# Nanobody variants against the bacterial toxin HigB-2

Target, HigB-2: MIFIETSVFTREIKDLLPDEEYRMLQTAMMFRPDAGDIIRGGGGLRKIRWTLPGRGKRGALRVIYYWDPPETIYMLLPYKKTDQDDLTPEQLKFLRNMVKEWLI

Starting nanobody: QWQLVESGGGLVQAGGSLRLSCTASGFTLIDDAVAWYRQTAGNEREWVAFIYEEGLAEYAKSVKGRFTISRDNAKNTVYLQMNSLKPEDTAVYYCATIRSLTRGVWRTHWGQGTPVTVSS

Here is the predicted structure of the unmutated complex.
Amino acid sequence: MIFIETSVFTREIKDLLPDEEYRMLQTAMMFRPDAGDIIRGGGGLRKIRWTLPGRGKRGALRVIYYWDPPETIYMLLPYKKTDQDDLTPEQLKFLRNMVKEWLI
Amino acid sequence: QWQLVESGGGLVQAGGSLRLSCTASGFTLIDDAVAWYRQTAGNEREWVAFIYEEGLAEYAKSVKGRFTISRDNAKNTVYLQMNSLKPEDTAVYYCATIRSLTRGVWRTHWGQGTPVTVSS
């Protein structure tokens, strides 16, 4: 299983989760790569909600990703629920196009 | 050479209990997260539970409260204690391990499976 991060994801995740917590997120996604909800109109993009036990709702994170079975997860965008709930249509189009170029 | 072997499966009556074991040889599980999956004939493999390296566990809704995953690093083994078994728990049970090697690169191991049959 391979995780491929956008440059935006790599930059943002460092501010949102300690490395140990990010490893726990990746572990959960490795075992359940289809656990995230399919985003309507997202061309296969998924959104997963992530909260460590004991972190409360303040620590709630959303991750936009694309699962390309059997072995690749594209980590596209992390954000806090407090900053944003859903992707804008503009963000969705941008992320769809980015994934399309990677899959060629 | 590495091996990952499931054991403890068998035939049990509904309401009964079994404990499955997943033992590694050729590598240590101390740095691995471990999951259990199950599969019935003609269906996709279903996630059951997993346990982090640190011992925190997660469960599928269908087994929560009935199954317990645990680890014994001294024995290089992960267990699945299955209580209050139902006929719908009948499946081949597989364990899988993962470990991070570097950022974005992970190593996985799979066992061969152990069959469990729950009769009415």

The site centred on the target helix running through Met24, Thr27, Ala28, Met30 and Phe31, together with the N-terminal strand and the loop residues Arg32 and Pro53. The nanobody met it with all three CDRs and its framework residues Tyr37 and Trp47. Numbering is sequential along each chain, not by an antibody scheme.

Every complex here was a computed model, and every binding outcome a prediction rather than a measurement. Each candidate was made from, and compared with, the best design so far, called the incumbent.

## 1. Phe50 to Tyr, Tyr52 to Ala

Mutating Phe50 to Tyr and Tyr52 to Ala in CDR2 gave a candidate that scored far below the starting design. Binder Phe50 had rested against target Ala28 and Phe31, while Tyr52 had covered target Met24 and Thr27 and hydrogen-bonded to the Met24 backbone. Alanine could offer neither ring nor hydroxyl, but the candidate could not be placed reliably, and either mutation may have contributed.

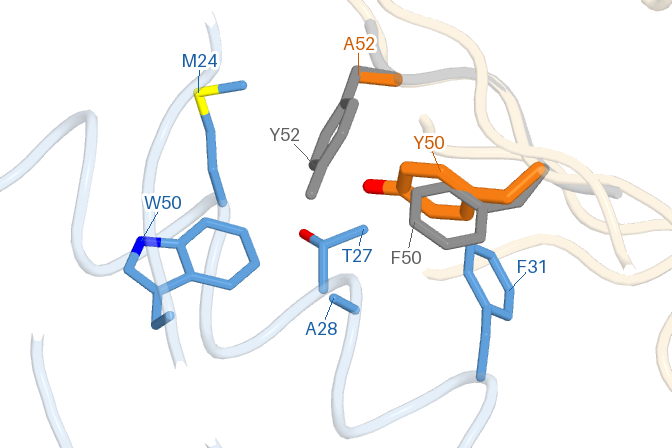
Phe50 to Tyr and Tyr52 to Ala, overlaid on the earlier pose, with old side chains gray, new ones orange and target Met24, Thr27, Ala28 and Phe31 blue. Here and below, any dashes link polar atoms that lie close in one sampled model; the description keeps to bonds found in a majority of the models.

## 2. Glu54 to Met, Arg103 to Leu

With Glu54 to Met in CDR2 and Arg103 to Leu in CDR3, the candidate scored above the starting design and became the incumbent. Methionine removed a negative charge near target Glu20 and lay against target Met24. Leucine gave up the arginine's salt bridge to target Glu5 and its contact with Tyr22, finding no stable partner.

Elsewhere, binder Gly104 lost its backbone hydrogen bond to target Phe3, Ile98 left target Thr27, and Trp106 traded target Gln26 for Met1. The gains at position 54 plausibly outweighed these losses, although neither mutation was tested alone.

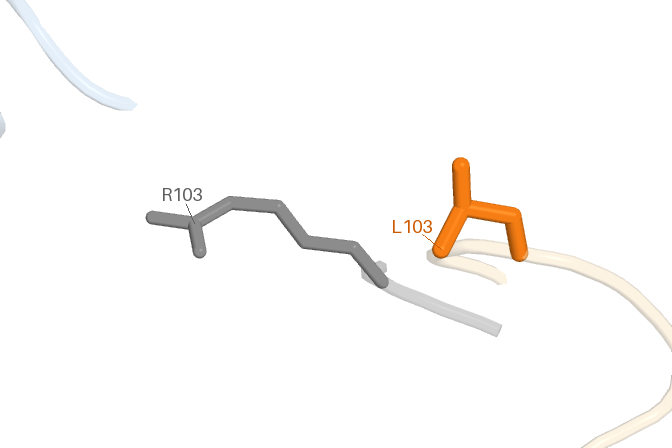
Arg103 to Leu, with the old binder overlaid on the new pose and no target residue near enough to draw.

## 3. Phe50 to Leu, Gly104 to Glu

Phe50 to Leu in CDR2, paired with Gly104 to Glu in CDR3, scored below the incumbent. Leucine still reached target Phe31 but no longer Ala28, and glutamate, like the glycine before it, only grazed the target's N-terminal strand. Binder Tyr52 and Glu58 picked up contacts with target Pro53. Thinner coverage of the helix may have been the cost, or the loss of glycine's backbone freedom.

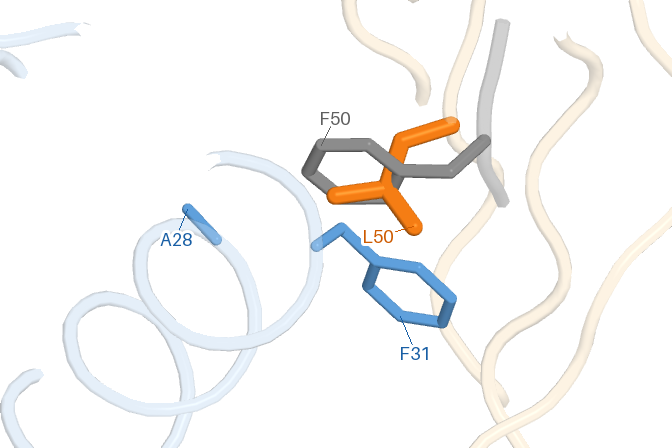
Phe50 to Leu beside target Ala28 and Phe31.

## 4. Phe50 to Trp, Trp106 to Ile

The candidate carrying Phe50 to Trp and Trp106 to Ile scored far below the incumbent. In CDR3, Trp106 had lain against target Met1 and Met30, with a backbone hydrogen bond to Met1. No dependable complex emerged. Isoleucine may have left that hydrophobic patch underfilled, while the larger ring at binder position 50 may have crowded target Ala28 and Phe31.

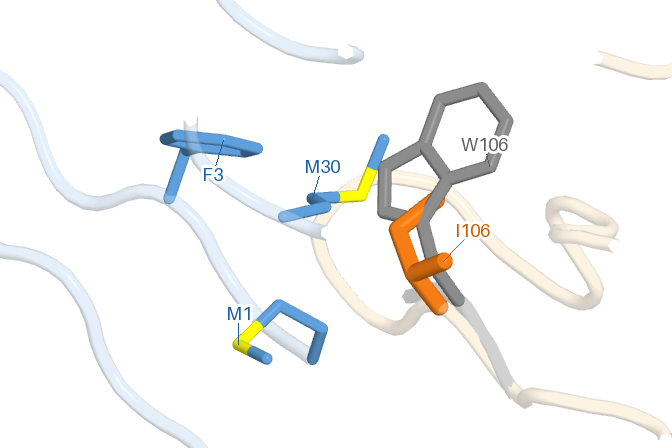
Trp106 to Ile, overlaid on the earlier pose, with target Met1, Phe3 and Met30.

## 5. Tyr52 to Ser, Met54 to Arg

Two CDR2 mutations, Tyr52 to Ser and Met54 to Arg, put the score far below the incumbent's. Both original residues had touched target Met24, and the tyrosine had also reached Thr27. The model settled on no clear arrangement, but a short polar side chain and a charged one were probably poor substitutes around a nonpolar methionine.

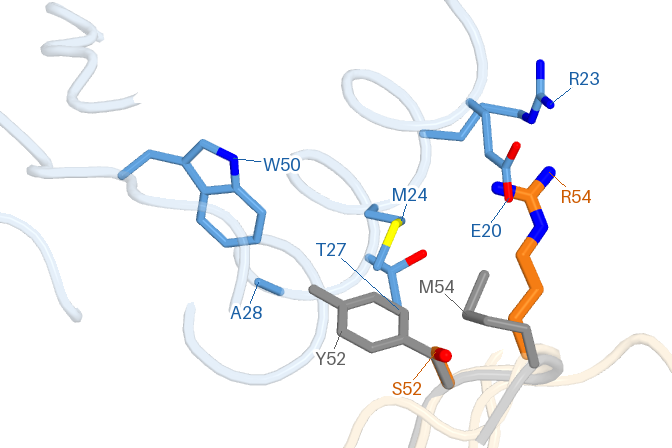
Tyr52 to Ser and Met54 to Arg, overlaid on the earlier pose, near target Glu20, Arg23, Met24 and Thr27.

## 6. Ile98 to Val, Leu103 to Arg

Ile98 to Val and Leu103 to Arg, both in CDR3, scored above the incumbent and were carried forward. Valine, one carbon smaller, kept the contacts with target Met30 and Phe31. The returning arginine regained its salt bridge to target Glu5 and its place against Tyr22. Binder Gly104 recovered its backbone hydrogen bond to target Phe3, and Trp106 gained contacts with target Arg23 and Gln26. This suggested that arginine anchored the loop, though valine's share could not be separated.

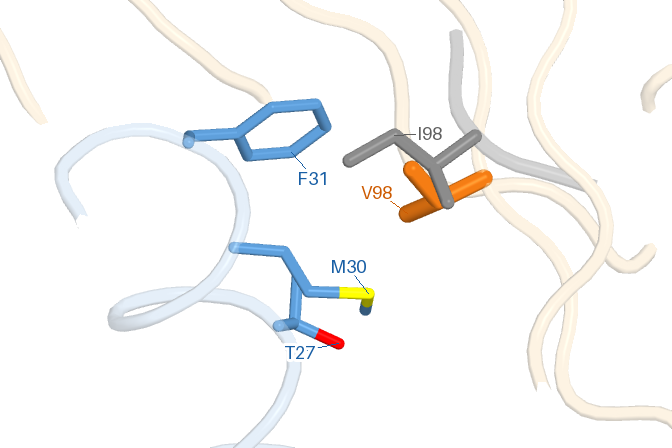
Ile98 to Val beside target Thr27, Met30 and Phe31.

## 7. Ala33 to Val, Arg103 to Gly

Combining Ala33 to Val in CDR1 with Arg103 to Gly left the candidate scoring far below the incumbent. Its position on the target was uncertain. Binder Ala33 had sat against target Phe31, where a branched side chain may not have fitted. Glycine removed the partner of target Glu5 and Tyr22 and may have loosened CDR3. Since candidate 2 had held its pose without that arginine, the missing salt bridge seemed an incomplete explanation.

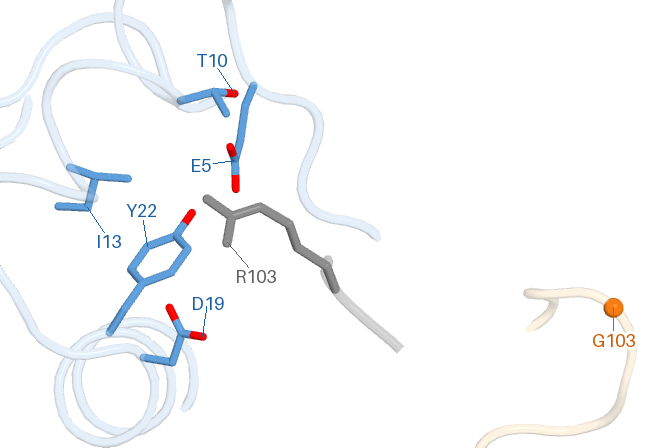
Arg103 to Gly, overlaid on the earlier pose, near target Glu5, Asp19 and Tyr22.

## 8. Val34 to Tyr

On its own, Val34 to Tyr in CDR1 scored far below the incumbent. Both side chains made only glancing contact with target Phe31, and binder Tyr52 and Leu56 gained contacts with target Pro53, so the interface did not explain the drop. This position usually faces into a nanobody's core, where tyrosine could have strained the fold.

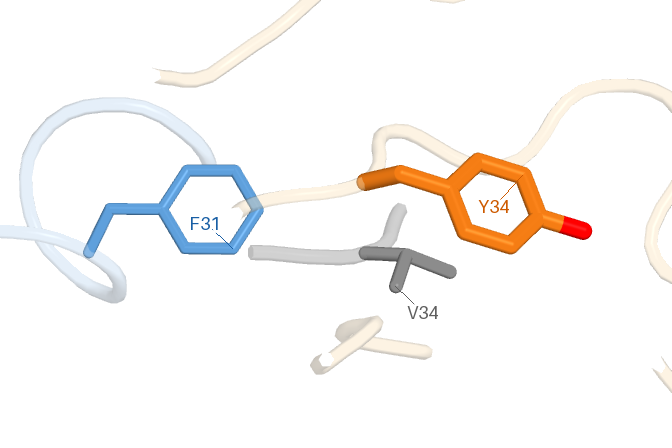
Val34 to Tyr near target Phe31.

## 9. Ala35 to Phe, Arg103 to His

The score fell far below the incumbent's with Ala35 to Phe in CDR1 and Arg103 to His in CDR3. The nanobody adopted a different pose. Where the alanine had touched target Phe31, phenylalanine met target Met24 and Thr27. Histidine lay away from target Glu5 and Tyr22, against the target's own Ala35 and Asp37, and hydrogen-bonded to that alanine's backbone. A ring too large for the original space could have forced the shift, perhaps helped by the lost salt bridge.

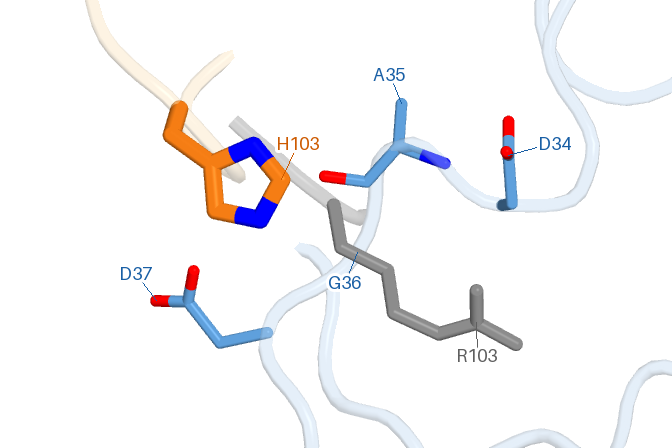
Arg103 to His, with the old binder overlaid on the new pose, near target Asp34, Ala35, Gly36 and Asp37.

## 10. Phe50 to Val, Tyr52 to Met

Phe50 to Val together with Tyr52 to Met scored far below the incumbent. The two CDR2 rings had covered target Met24, Thr27, Ala28 and Phe31, and without them no trustworthy pose was found. Both replacements were hydrophobic, which suggested that this surface also needed the breadth of a ring, the tyrosine's hydrogen bond, or both.

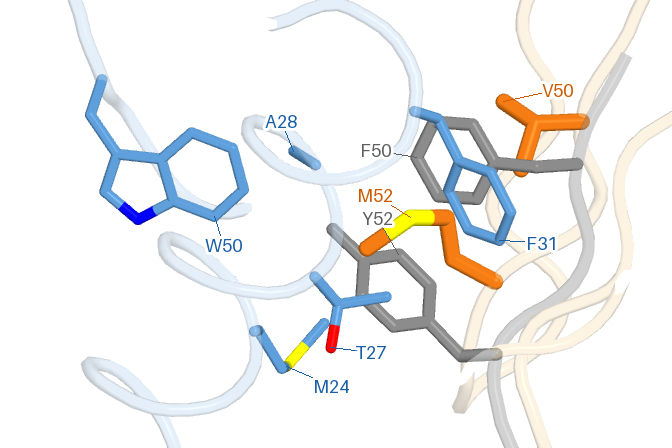
Tyr52 to Met and Phe50 to Val with target Met24, Thr27, Ala28 and Phe31.

## 11. Ala33 to Lys, Val34 to Phe

A candidate with Ala33 to Lys and Val34 to Phe scored far below the incumbent. It could not be positioned with confidence. Lysine put a long, charged side chain where a methyl group had met target Phe31. Phenylalanine added a ring at a CDR1 position that had hardly touched the target but had not tolerated tyrosine. Either could have been responsible.

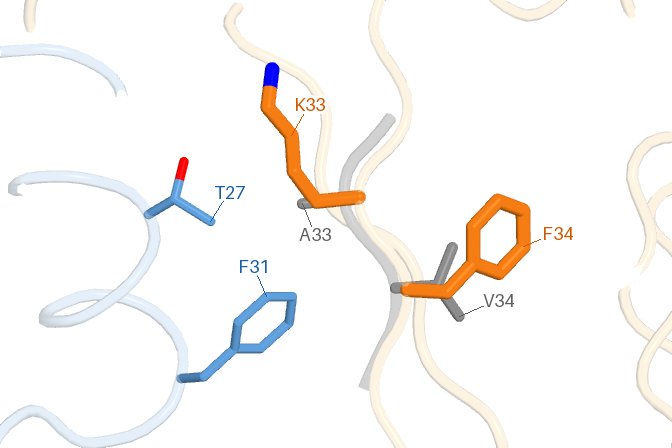
Ala33 to Lys and Val34 to Phe near target Thr27 and Phe31.

## 12. Ser100 to Arg

The single CDR3 mutation Ser100 to Arg scored above the incumbent and was kept. Serine had only brushed target Arg23. Arginine reached far enough to form a salt bridge with target Asp19, hydrogen-bond to Gln26 and lie along Arg23. That brought two positive charges close together, a cost perhaps eased by a new salt bridge from binder Glu53 to target Arg23. Binder Leu56 also settled against target Pro53, and Arg103 against target Glu5.

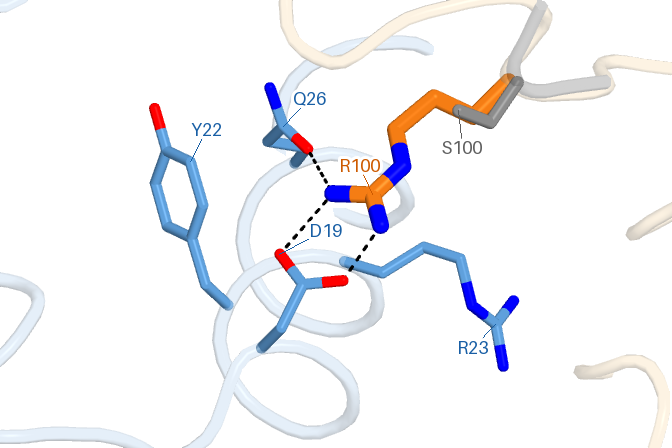
Ser100 to Arg among target Asp19, Tyr22, Arg23 and Gln26.

## 13. Arg100 to Asp

Reversing the charge with Arg100 to Asp gave a score below the incumbent's. Aspartate formed a salt bridge with target Arg23 but lost the links to Asp19 and Gln26. Binder Arg103 also lost its packing against target Glu5, a salt bridge to Asp19 and a backbone hydrogen bond to Gln26. Pairing with the nearby positive charge was apparently worth less than the wider network that arginine supported.

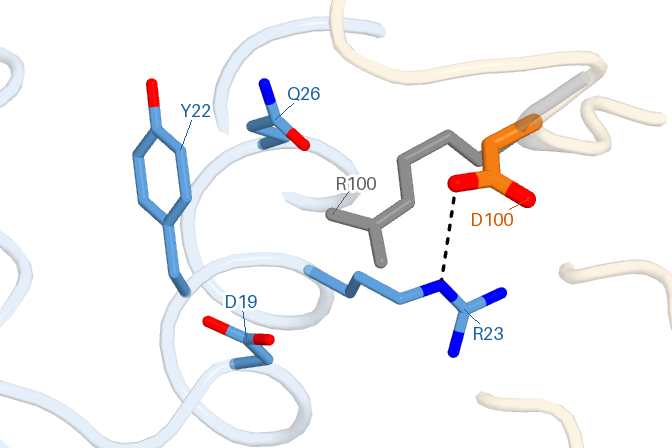
Arg100 to Asp among target Asp19, Tyr22, Arg23 and Gln26.

## 14. Tyr52 to His, Leu56 to Val

Tyr52 to His and Leu56 to Val, both in CDR2, scored far below the incumbent. Histidine stayed against target Met24 and Thr27 but lacked the hydrogen bond to the Met24 backbone. Valine had no lasting hold on target Pro53, and binder Met54 came away from target Met24. The shorter side chains seemed to loosen this whole edge of the interface, though their separate effects were unknown.

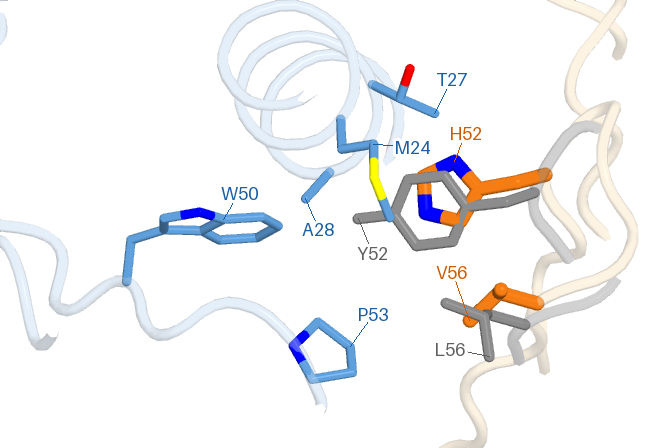
Tyr52 to His and Leu56 to Val with target Met24, Thr27, Trp50 and Pro53.

## 15. Val34 to Ile, Phe50 to Leu

With Val34 to Ile and Phe50 to Leu, the candidate scored below the incumbent. Isoleucine remained at the margin of target Phe31, while leucine again kept Phe31 and lost Ala28. Binder Tyr52 lost its hydrogen bond to target Met24 and its contact with Thr27, Arg103 stopped packing against target Glu5, and Glu53 came near the like-charged target Glu20. The resemblance to candidate 3 pointed toward leucine without isolating it.

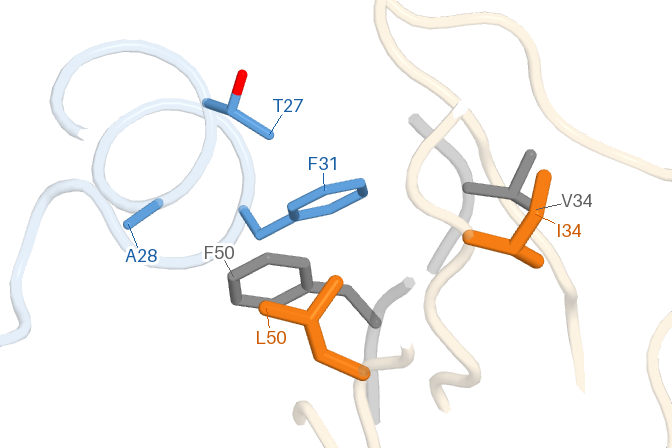
Phe50 to Leu and Val34 to Ile near target Thr27, Ala28 and Phe31.

## 16. Ala35 to Tyr, Glu58 to Ile

Pairing Ala35 to Tyr in CDR1 with Glu58 to Ile in CDR2 brought the score far below the incumbent's. No reliable binding mode was predicted. The glutamate had scarcely reached target Pro53, whereas the alanine had sat directly against target Phe31. Crowding at binder position 35 was therefore the likelier cause, in line with candidate 9.

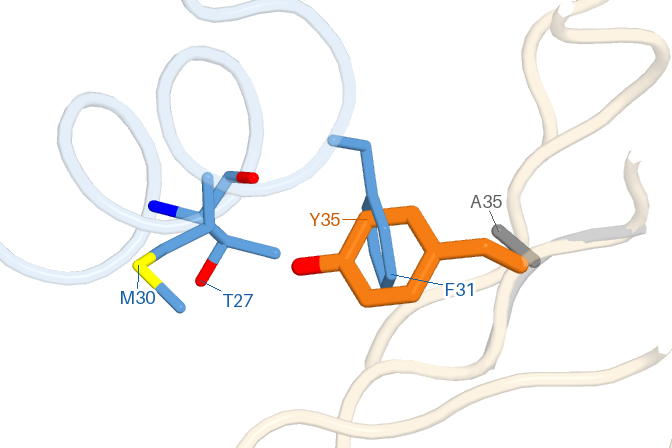
Ala35 to Tyr, overlaid on the earlier pose, with target Thr27, Met30 and Phe31.

## 17. Ala35 to Asp

Ala35 to Asp, with no other mutation, scored far below the incumbent. The complex was too uncertain to interpret, but the loss could be assigned to this position. Aspartate is larger than alanine and costly to strip of water, and the ring of target Phe31 presumably offered its charge nothing in return.

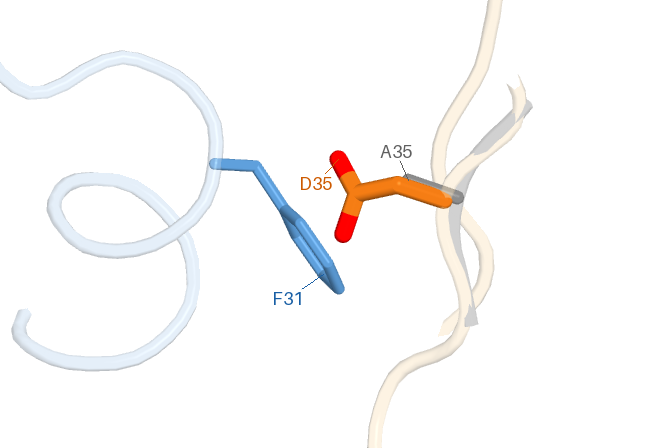
Ala35 to Asp, overlaid on the earlier pose, beside target Phe31.

## 18. Val98 to Asp

The CDR3 mutation Val98 to Asp scored far below the incumbent. Aspartate touched target Met30 and Phe31 just as valine had, so a change of neighbours did not account for the result. Because the side chains are similar in size, the probable cause was the burial of a carboxylate against nonpolar residues.

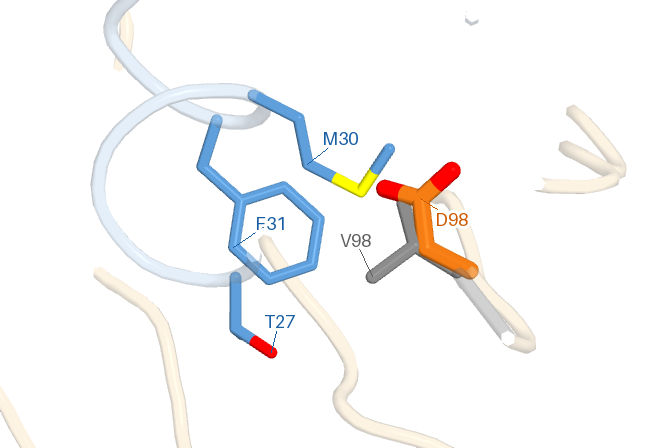
Val98 to Asp beside target Thr27, Met30 and Phe31.

## The best design

Candidate 12 ranked highest and scored far above the starting design, with a confidently modelled interface. It differed from the start by Glu54 to Met, Ile98 to Val and Ser100 to Arg.

Its sequence: QWQLVESGGGLVQAGGSLRLSCTASGFTLIDDAVAWYRQTAGNEREWVAFIYEMGLAEYAKSVKGRFTISRDNAKNTVYLQMNSLKPEDTAVYYCATVRRLTRGVWRTHWGQGTPVTVSS

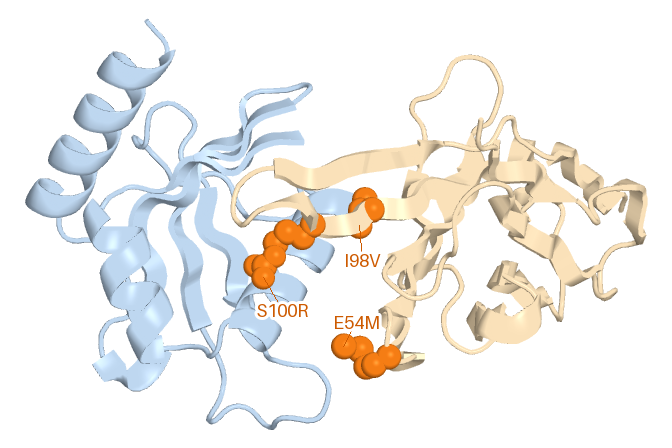
The whole final complex, with the target pale blue, the binder pale orange and side chains that differ from the start as orange spheres.

## What HigB-2 wanted from a binder

The predictions favored a close, largely nonpolar pocket around target Phe31, built from binder Ala33, Ala35, Tyr37, Phe50 and Val98. The best designs kept positions 33 and 35 small, position 98 aliphatic, and a phenylalanine at 50 that also reached target Ala28. Alongside, Tyr52 supplied both a ring and a hydrogen bond to target Met24, with an uncharged Met54 next to it.

In CDR3, the models favored long, positive side chains at 100 and 103, reaching target Asp19 and Glu5. Binder Gly104 and Trp106 paired with the backbone of the target's N-terminal strand, and the tryptophan ring spanned that strand and the helix.

The clearest things to avoid, each shown by a single mutation, were aspartate at binder positions 35, 98 or 100 and a bulky tyrosine at 34. Paired mutations also argued, less directly, against enlarging binder Ala33 or Ala35 and against replacing Phe50, Tyr52 or Trp106.